The starting design was a 78-residue minibinder modelled against 1,4-dihydroxy-2-naphthoyl-CoA hydrolase from Prochlorococcus marinus, with its first strand paired to a target strand and its first helix lying alongside.

Target sequence: MKPADWLILQKKVRFGDCDSAGVIHFHNLLKWSHEAWEESIEIYGIPSQDIFPDFSIRKSQIIFPIVNCEANFLAPIKIGDLLKVKIVPHKINTHLFQVNSFFIKNGNKVAEGKIIHCSLDIDSRDKIELPDQLERWIEASNVSTNLKEC

Starting binder: HLPTLADFRIFRFNINFPGDGGLNIDDVDLVAFVAERAAGRAMRERAGTGVRDVDVTLTLDQEETAALRAAFEEARRQ

In silico complex, binder last:
Amino acid sequence: MKPADWLILQKKVRFGDCDSAGVIHFHNLLKWSHEAWEESIEIYGIPSQDIFPDFSIRKSQIIFPIVNCEANFLAPIKIGDLLKVKIVPHKINTHLFQVNSFFIKNGNKVAEGKIIHCSLDIDSRDKIELPDQLERWIEASNVSTNLKEC
Amino acid sequence: HLPTLADFRIFRFNINFPGDGGLNIDDVDLVAFVAERAAGRAMRERAGTGVRDVDVTLTLDQEETAALRAAFEEARRQ
């Protein structure tokens, strides 16, 4: 398995994603950006429950609040479009990581997303080190600098 | 006609939350809610003005974030 297998994802734009003019609701770029890295870690081999706590059964002392997000619309995205979603995770420091998302339609970048997460202890709300699993995912995603357009 | 993203050539949006994180991963729906409201406001303000390139930046404090969370939770109960 190579980095492209978990860093290049797909999104089919559906009726429910769009307004009455047939164009996506703005918020979907942020939602899809988040979903993309959720999907990426699962493909990589990190079980979702190791990272995302089940709120009815608390399994983790670590949470990842969003401290910043960005979304850029550069060209229209409409119902029925099939998007390639390329993500680039990056460790900022011991307790912060970001994921950039690039939305590609027919070989052209039509949108961008960015989400920055902070790693905190759920009880104390102190900043704590990223879990080893996430650090390994980020490192593996950047070991090959050859995530070029194929 | 109500404004939509197709009325604009470029639409850019950035939100900063309090440094304690204010939100967690399970709150991406709240971030989406905040973003949709802010984007809608920006589009309405620019409707009919001829402006086609939009750049919005929000920086929220603890109190603003708590108020938006309360509004989001109320909307979900409806």

Binder F11, F13, I15 and F17 made backbone hydrogen bonds with target F73, A71, C69 and V67, respectively. Binder L5, F11, F13, A35 and A39 gathered around the target's F26, while binder E36 hydrogen-bonded to the backbone of that residue and to neighbouring H27. All structures and binding outcomes described here were computed, not measured.

## Design 1: I10S and G21P

With I10S in the strand and G21P in the following loop, the binder was predicted to bind slightly more tightly, and this design became the incumbent. Position 10 still only grazed target F73, while position 21 traded a faint contact with target V67 for equally faint ones with L120 and R125. Elsewhere, binder R12 gained a salt bridge to target E70. Proline may have helped by stiffening the loop, though neither mutation was tested alone.

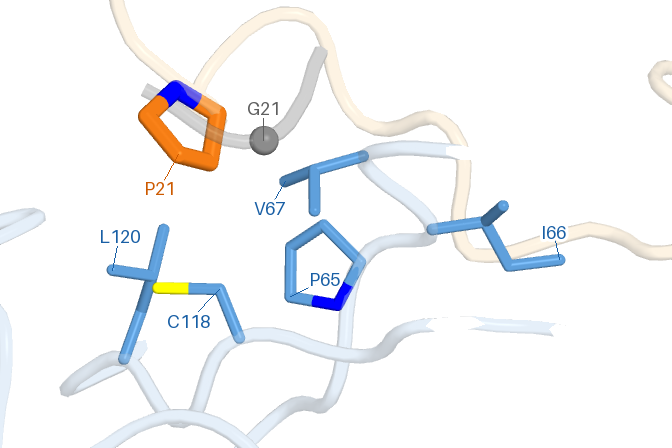
G21P is shown near target P65, V67, C118 and L120, with the old side chain gray, the new one orange and target residues blue. Only one of the repeated predictions is pictured each time, with dashes for its possible hydrogen bonds; the text goes by what most predictions agree on, which may be fewer bonds.

## Design 2: F11H and P21Y

Combining F11H in the strand with P21Y in the loop gave far weaker predicted binding, and both were dropped. H11 kept the backbone pairing with target F73 and leaned against that residue, but lost the phenylalanine's contact with target F26. Y21 merely brushed target R125. A more polar ring in the hydrophobic cluster could have been costly, as could the loss of proline's rigidity.

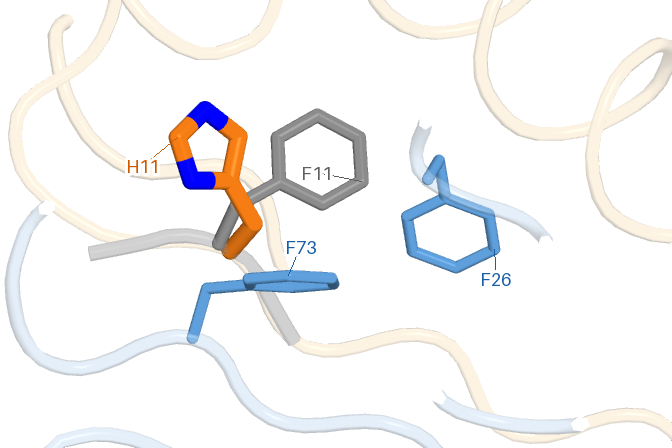
F11H is shown beside target F26 and F73.

## Design 3: F17D and N24V

The design carrying F17D in the strand and N24V in the loop was predicted to bind more weakly than the incumbent. D17 preserved the pairing and packing with target V67 but no longer reached I66, and V24 lost the asparagine's glancing contacts with target I63 and R125. A carboxylate is expensive to desolvate beside aliphatic side chains, which plausibly contributed. Neither mutation was kept.

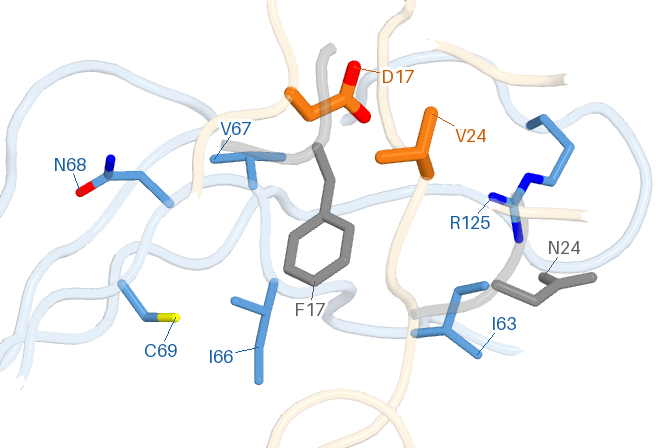
F17D and N24V are shown with target I63, I66, V67 and R125.

## Design 4: S10L and A35W

S10L in the strand and A35W in the helix weakened predicted binding by a large margin, so the incumbent stood. L10 remained peripheral, near target F73 and L74. Where alanine had skimmed target F26 and L30, tryptophan pressed against both and extended to C69, E70 and A71. Binder I15 lost its packing against target C69, and binder E36 its hydrogen bond to target H25, suggesting that the indole crowded an already fitted interface.

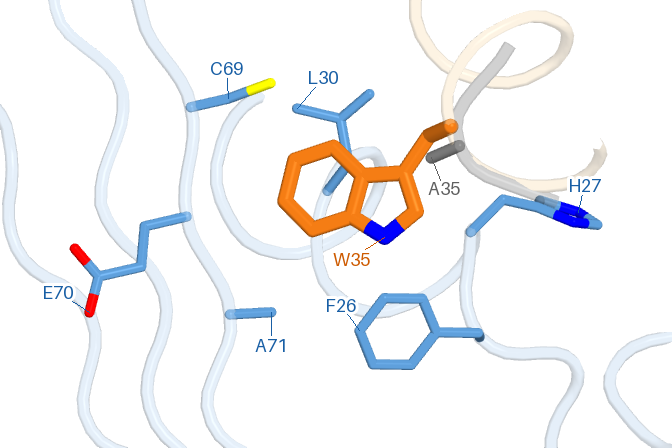
A35W is shown among target F26, L30, C69, E70 and A71.

## Design 5: N14V and D26P

With N14V in the strand and D26P in the loop, the design was predicted to bind far more tightly and replaced the incumbent. V14 gave up hydrogen bonds to target N68 and E70 but still rested against E70. P26, whose predecessor had lain against target P65, took over the backbone hydrogen bond to target I66 from binder I25, which now settled against target I63, P65 and R125. Valine favors strand geometry and proline restricts a loop, so either or both may have stabilized the bound shape.

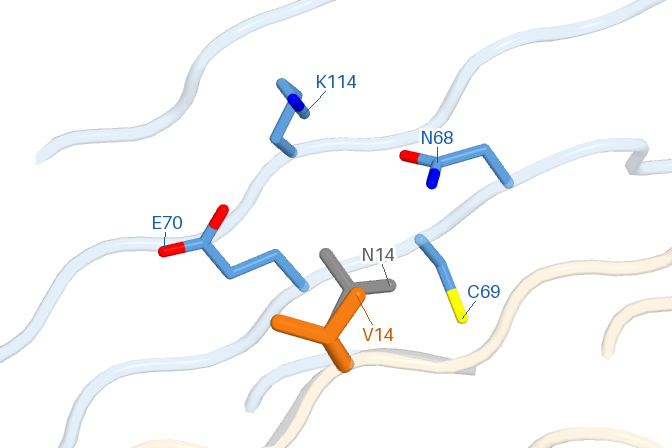
N14V is shown with target N68, C69, E70 and K114.

## Design 6: G19E and L23E

The loop mutations G19E and L23E left predicted binding essentially unchanged and were not adopted. Glycine had made no persistent contact, whereas E19 met target V67 and formed a salt bridge with K127. Position 23 still just grazed target R125, and binder I25 lost its packing there. Exposed salt bridges often repay little more than their desolvation cost, which may have applied here.

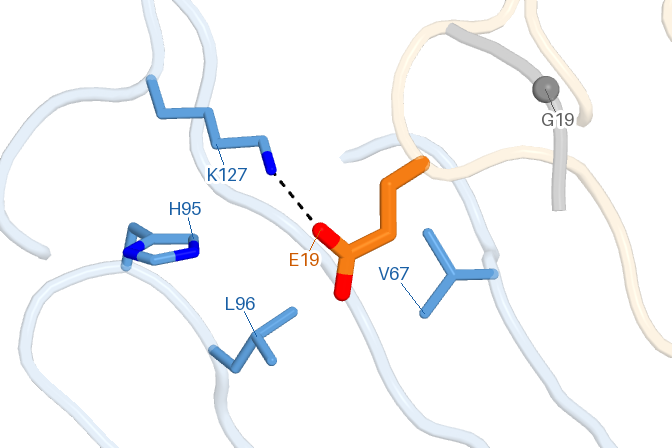
G19E is shown near target V67 and K127, with the old binder laid onto the new pose.

## Design 7: F11W and I15P

Introducing F11W and I15P into the strand produced a design predicted to bind far more weakly, and it was discarded. In the incumbent, F11 had contacted target F26 and F73, and I15 had paired with target C69. The mutant could not be placed reliably, so its contacts offered no explanation. Proline lacks an amide hydrogen and could have disrupted strand pairing, although tryptophan's bulk may also have mattered.

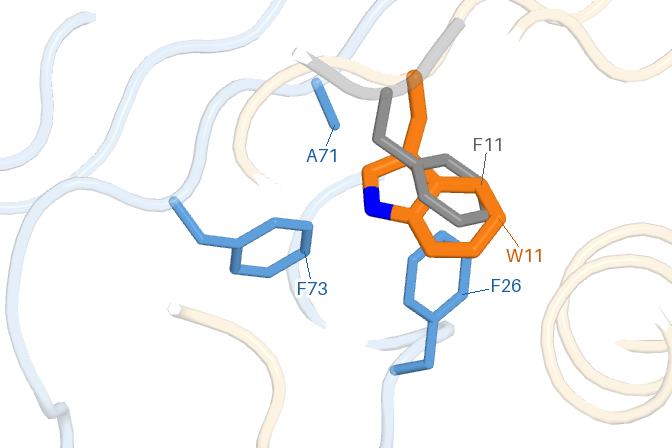
F11W is shown with target F26, A71 and F73, with the old binder superimposed on the new pose.

## Design 8: A6V and A32N

A6V in the N-terminal loop and A32N in the helix made no appreciable difference to predicted affinity, and the incumbent stayed. V6 touched target P76 as well as V23. N32 retained the alanine's contact with target H27 and added packing and a hydrogen bond to the backbone at K31. Binder T4 slipped off target A21. Both positions apparently had room for modest growth, without net benefit.

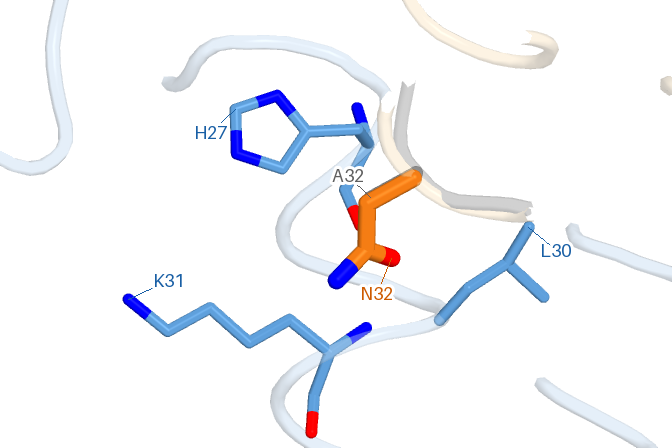
A32N is shown beside target H27, L30 and K31.

## Design 9: F13H and I25D

The pairing of F13H in the strand with I25D in the loop was predicted to bind about as tightly as the incumbent, which was retained. H13 preserved both the contact with target F26 and the backbone bond to A71. D25 held onto target I63 but let go of P65 and R125, which were picked up by binder P26 and L23, respectively. Those neighbours may have compensated.

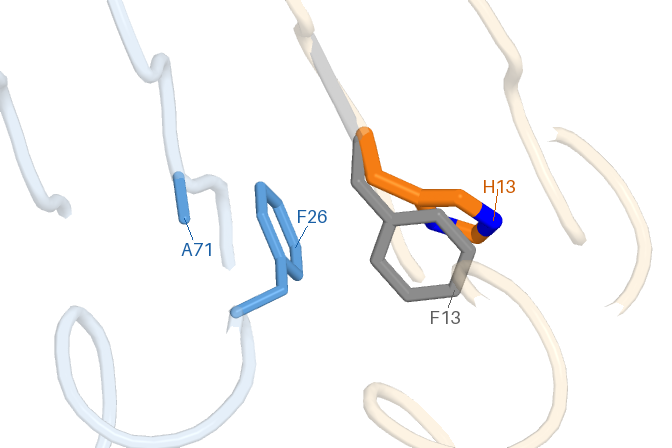
F13H is shown with target F26 and A71.

## Design 10: S10R and V28L

Predicted binding held level with S10R in the strand and V28L in the helix, and neither was carried forward. Arginine reached target L74, where serine had only brushed F73, and L28 added target K31 to the existing H34 contact. Binder F17 and V31 lost contact with target I66 and L30, respectively, so gains and losses may have cancelled.

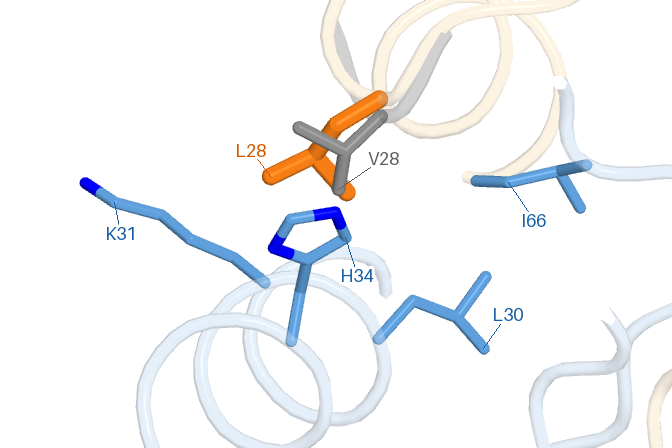
V28L is shown among target L30, K31, H34 and I66.

## Design 11: V14K and D27Y

A design with V14K in the strand and D27Y in the loop was predicted to bind slightly more weakly and was set aside. K14 lay against target E70 as valine had, without forming a salt bridge. D27 had scarcely reached target I66, whereas Y27 contacted target F55, I63 and F64 and hydrogen-bonded to the F64 backbone. Losses elsewhere, including the bond from binder G22 to target R125, may have outweighed this, as might lysine's lower strand preference.

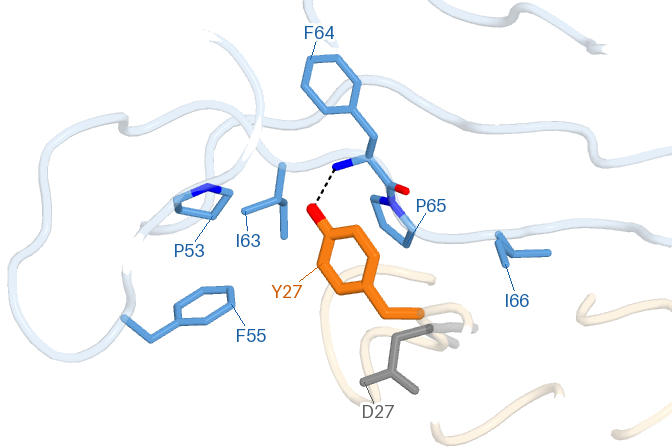
D27Y is shown near target F55, I63, F64 and I66.

## Design 12: F13L and L23E

F13L in the strand and L23E in the loop yielded slightly tighter predicted binding, and both entered the incumbent. Leucine kept the phenylalanine's contact with target F26 and its pairing with A71, while E23 lost a marginal contact with target R125. No new interaction explained the gain. L23E had also appeared in the neutral design 6, but with a different partner, so the credit could not be assigned.

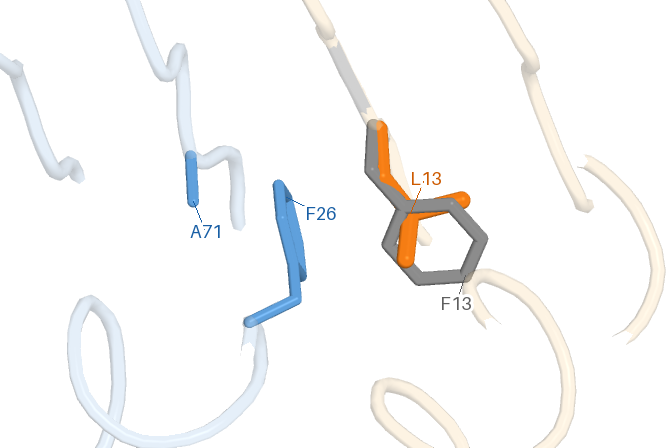
F13L is shown beside target F26 and A71.

## Design 13: N16L and A39Y

With N16L in the strand and A39Y in the helix, the binder was predicted to bind slightly more weakly, leaving the incumbent in place. L16 replaced a hydrogen bond to target N68 with simple packing. Y39 met target F26, as alanine already had, while binder E36 lost its hold on target H25. Either the missing polar partner or the extra bulk near binder E36 could have accounted for the small decline.

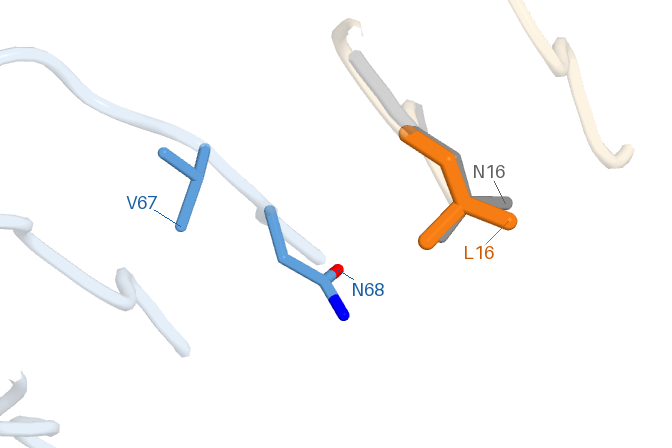
N16L is shown with target V67 and N68.

## Design 14: V28Y and A39F

The helix mutations V28Y and A39F weakened predicted binding and were rejected. Position 28 left target H34 for L30, K31 and I66, hydrogen-bonding to the K31 backbone, and position 39 stayed against target F26. Binder A32 and A35 both lost contact with target H27, suggesting that the large rings disturbed the seating of the helix.

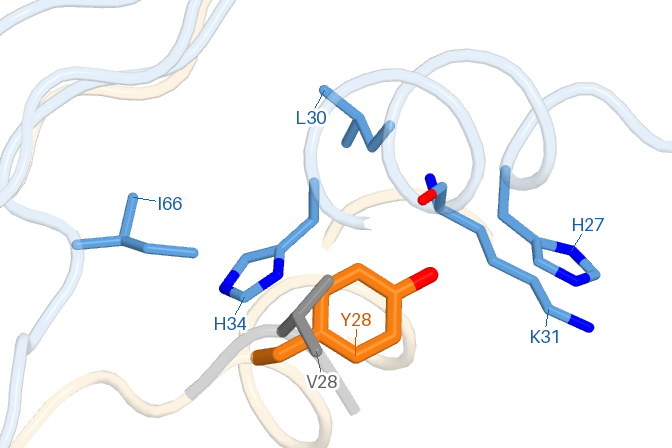
V28Y is shown among target H27, L30, K31, H34 and I66.

## Design 15: F11L and P26I

F11L in the strand and P26I in the loop gave much the same predicted binding and did not displace the incumbent. L11 maintained the contact with target F26 and the backbone bond to F73, though it no longer packed against the latter. I26 preserved the backbone bond to target I66. Neither an aromatic ring at binder position 11 nor proline at 26 therefore appeared essential.

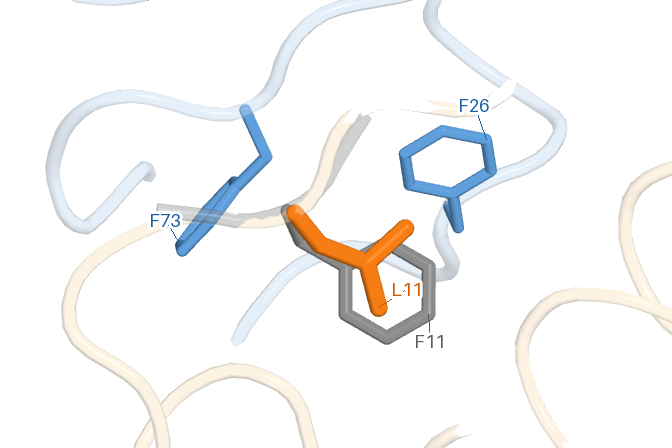
F11L is shown beside target F26 and F73.

## The final design and what the target favors

Design 12 ranked best overall, carrying I10S, F13L, N14V, G21P, L23E and D26P. Its interface was modelled with confidence, and it was predicted to bind far more tightly than the start.

Final binder: HLPTLADFRSFRLVINFPGDPGENIPDVDLVAFVAERAAGRAMRERAGTGVRDVDVTLTLDQEETAALRAAFEEARRQ

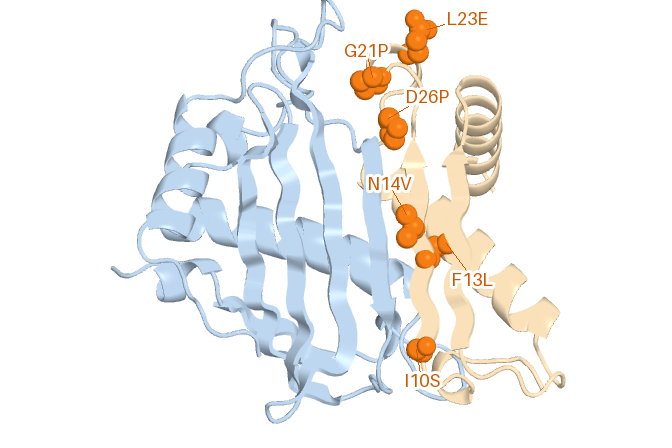
The final complex is shown with the target pale blue, the binder pale orange and side chains that differ from the start as orange spheres.

The predictions favored an unbroken binder strand pairing through positions 11, 13, 15 and 17 with target F73, A71, C69 and V67. Phenylalanine or leucine served at binder 11 and 13 against target F26, with histidine also tolerated at 13. Hydrophobic I15 and F17 were retained, as was N16 for its hydrogen bond to target N68. The largest predicted gain came with binder V14 and P26 together, with the loop backbone bonded to target I66.

On the binder helix, the predictions favored alanine at 35 and 39 and a moderate aliphatic side chain at 28, while E36, never varied, supplied hydrogen bonds to target H25, F26 and H27. They argued against large aromatics at binder 28, 35 and 39, proline at 15, aspartate at 17, and histidine or tryptophan at 11, although each warning rested on paired mutations. Added peripheral contacts did not reliably improve predicted binding.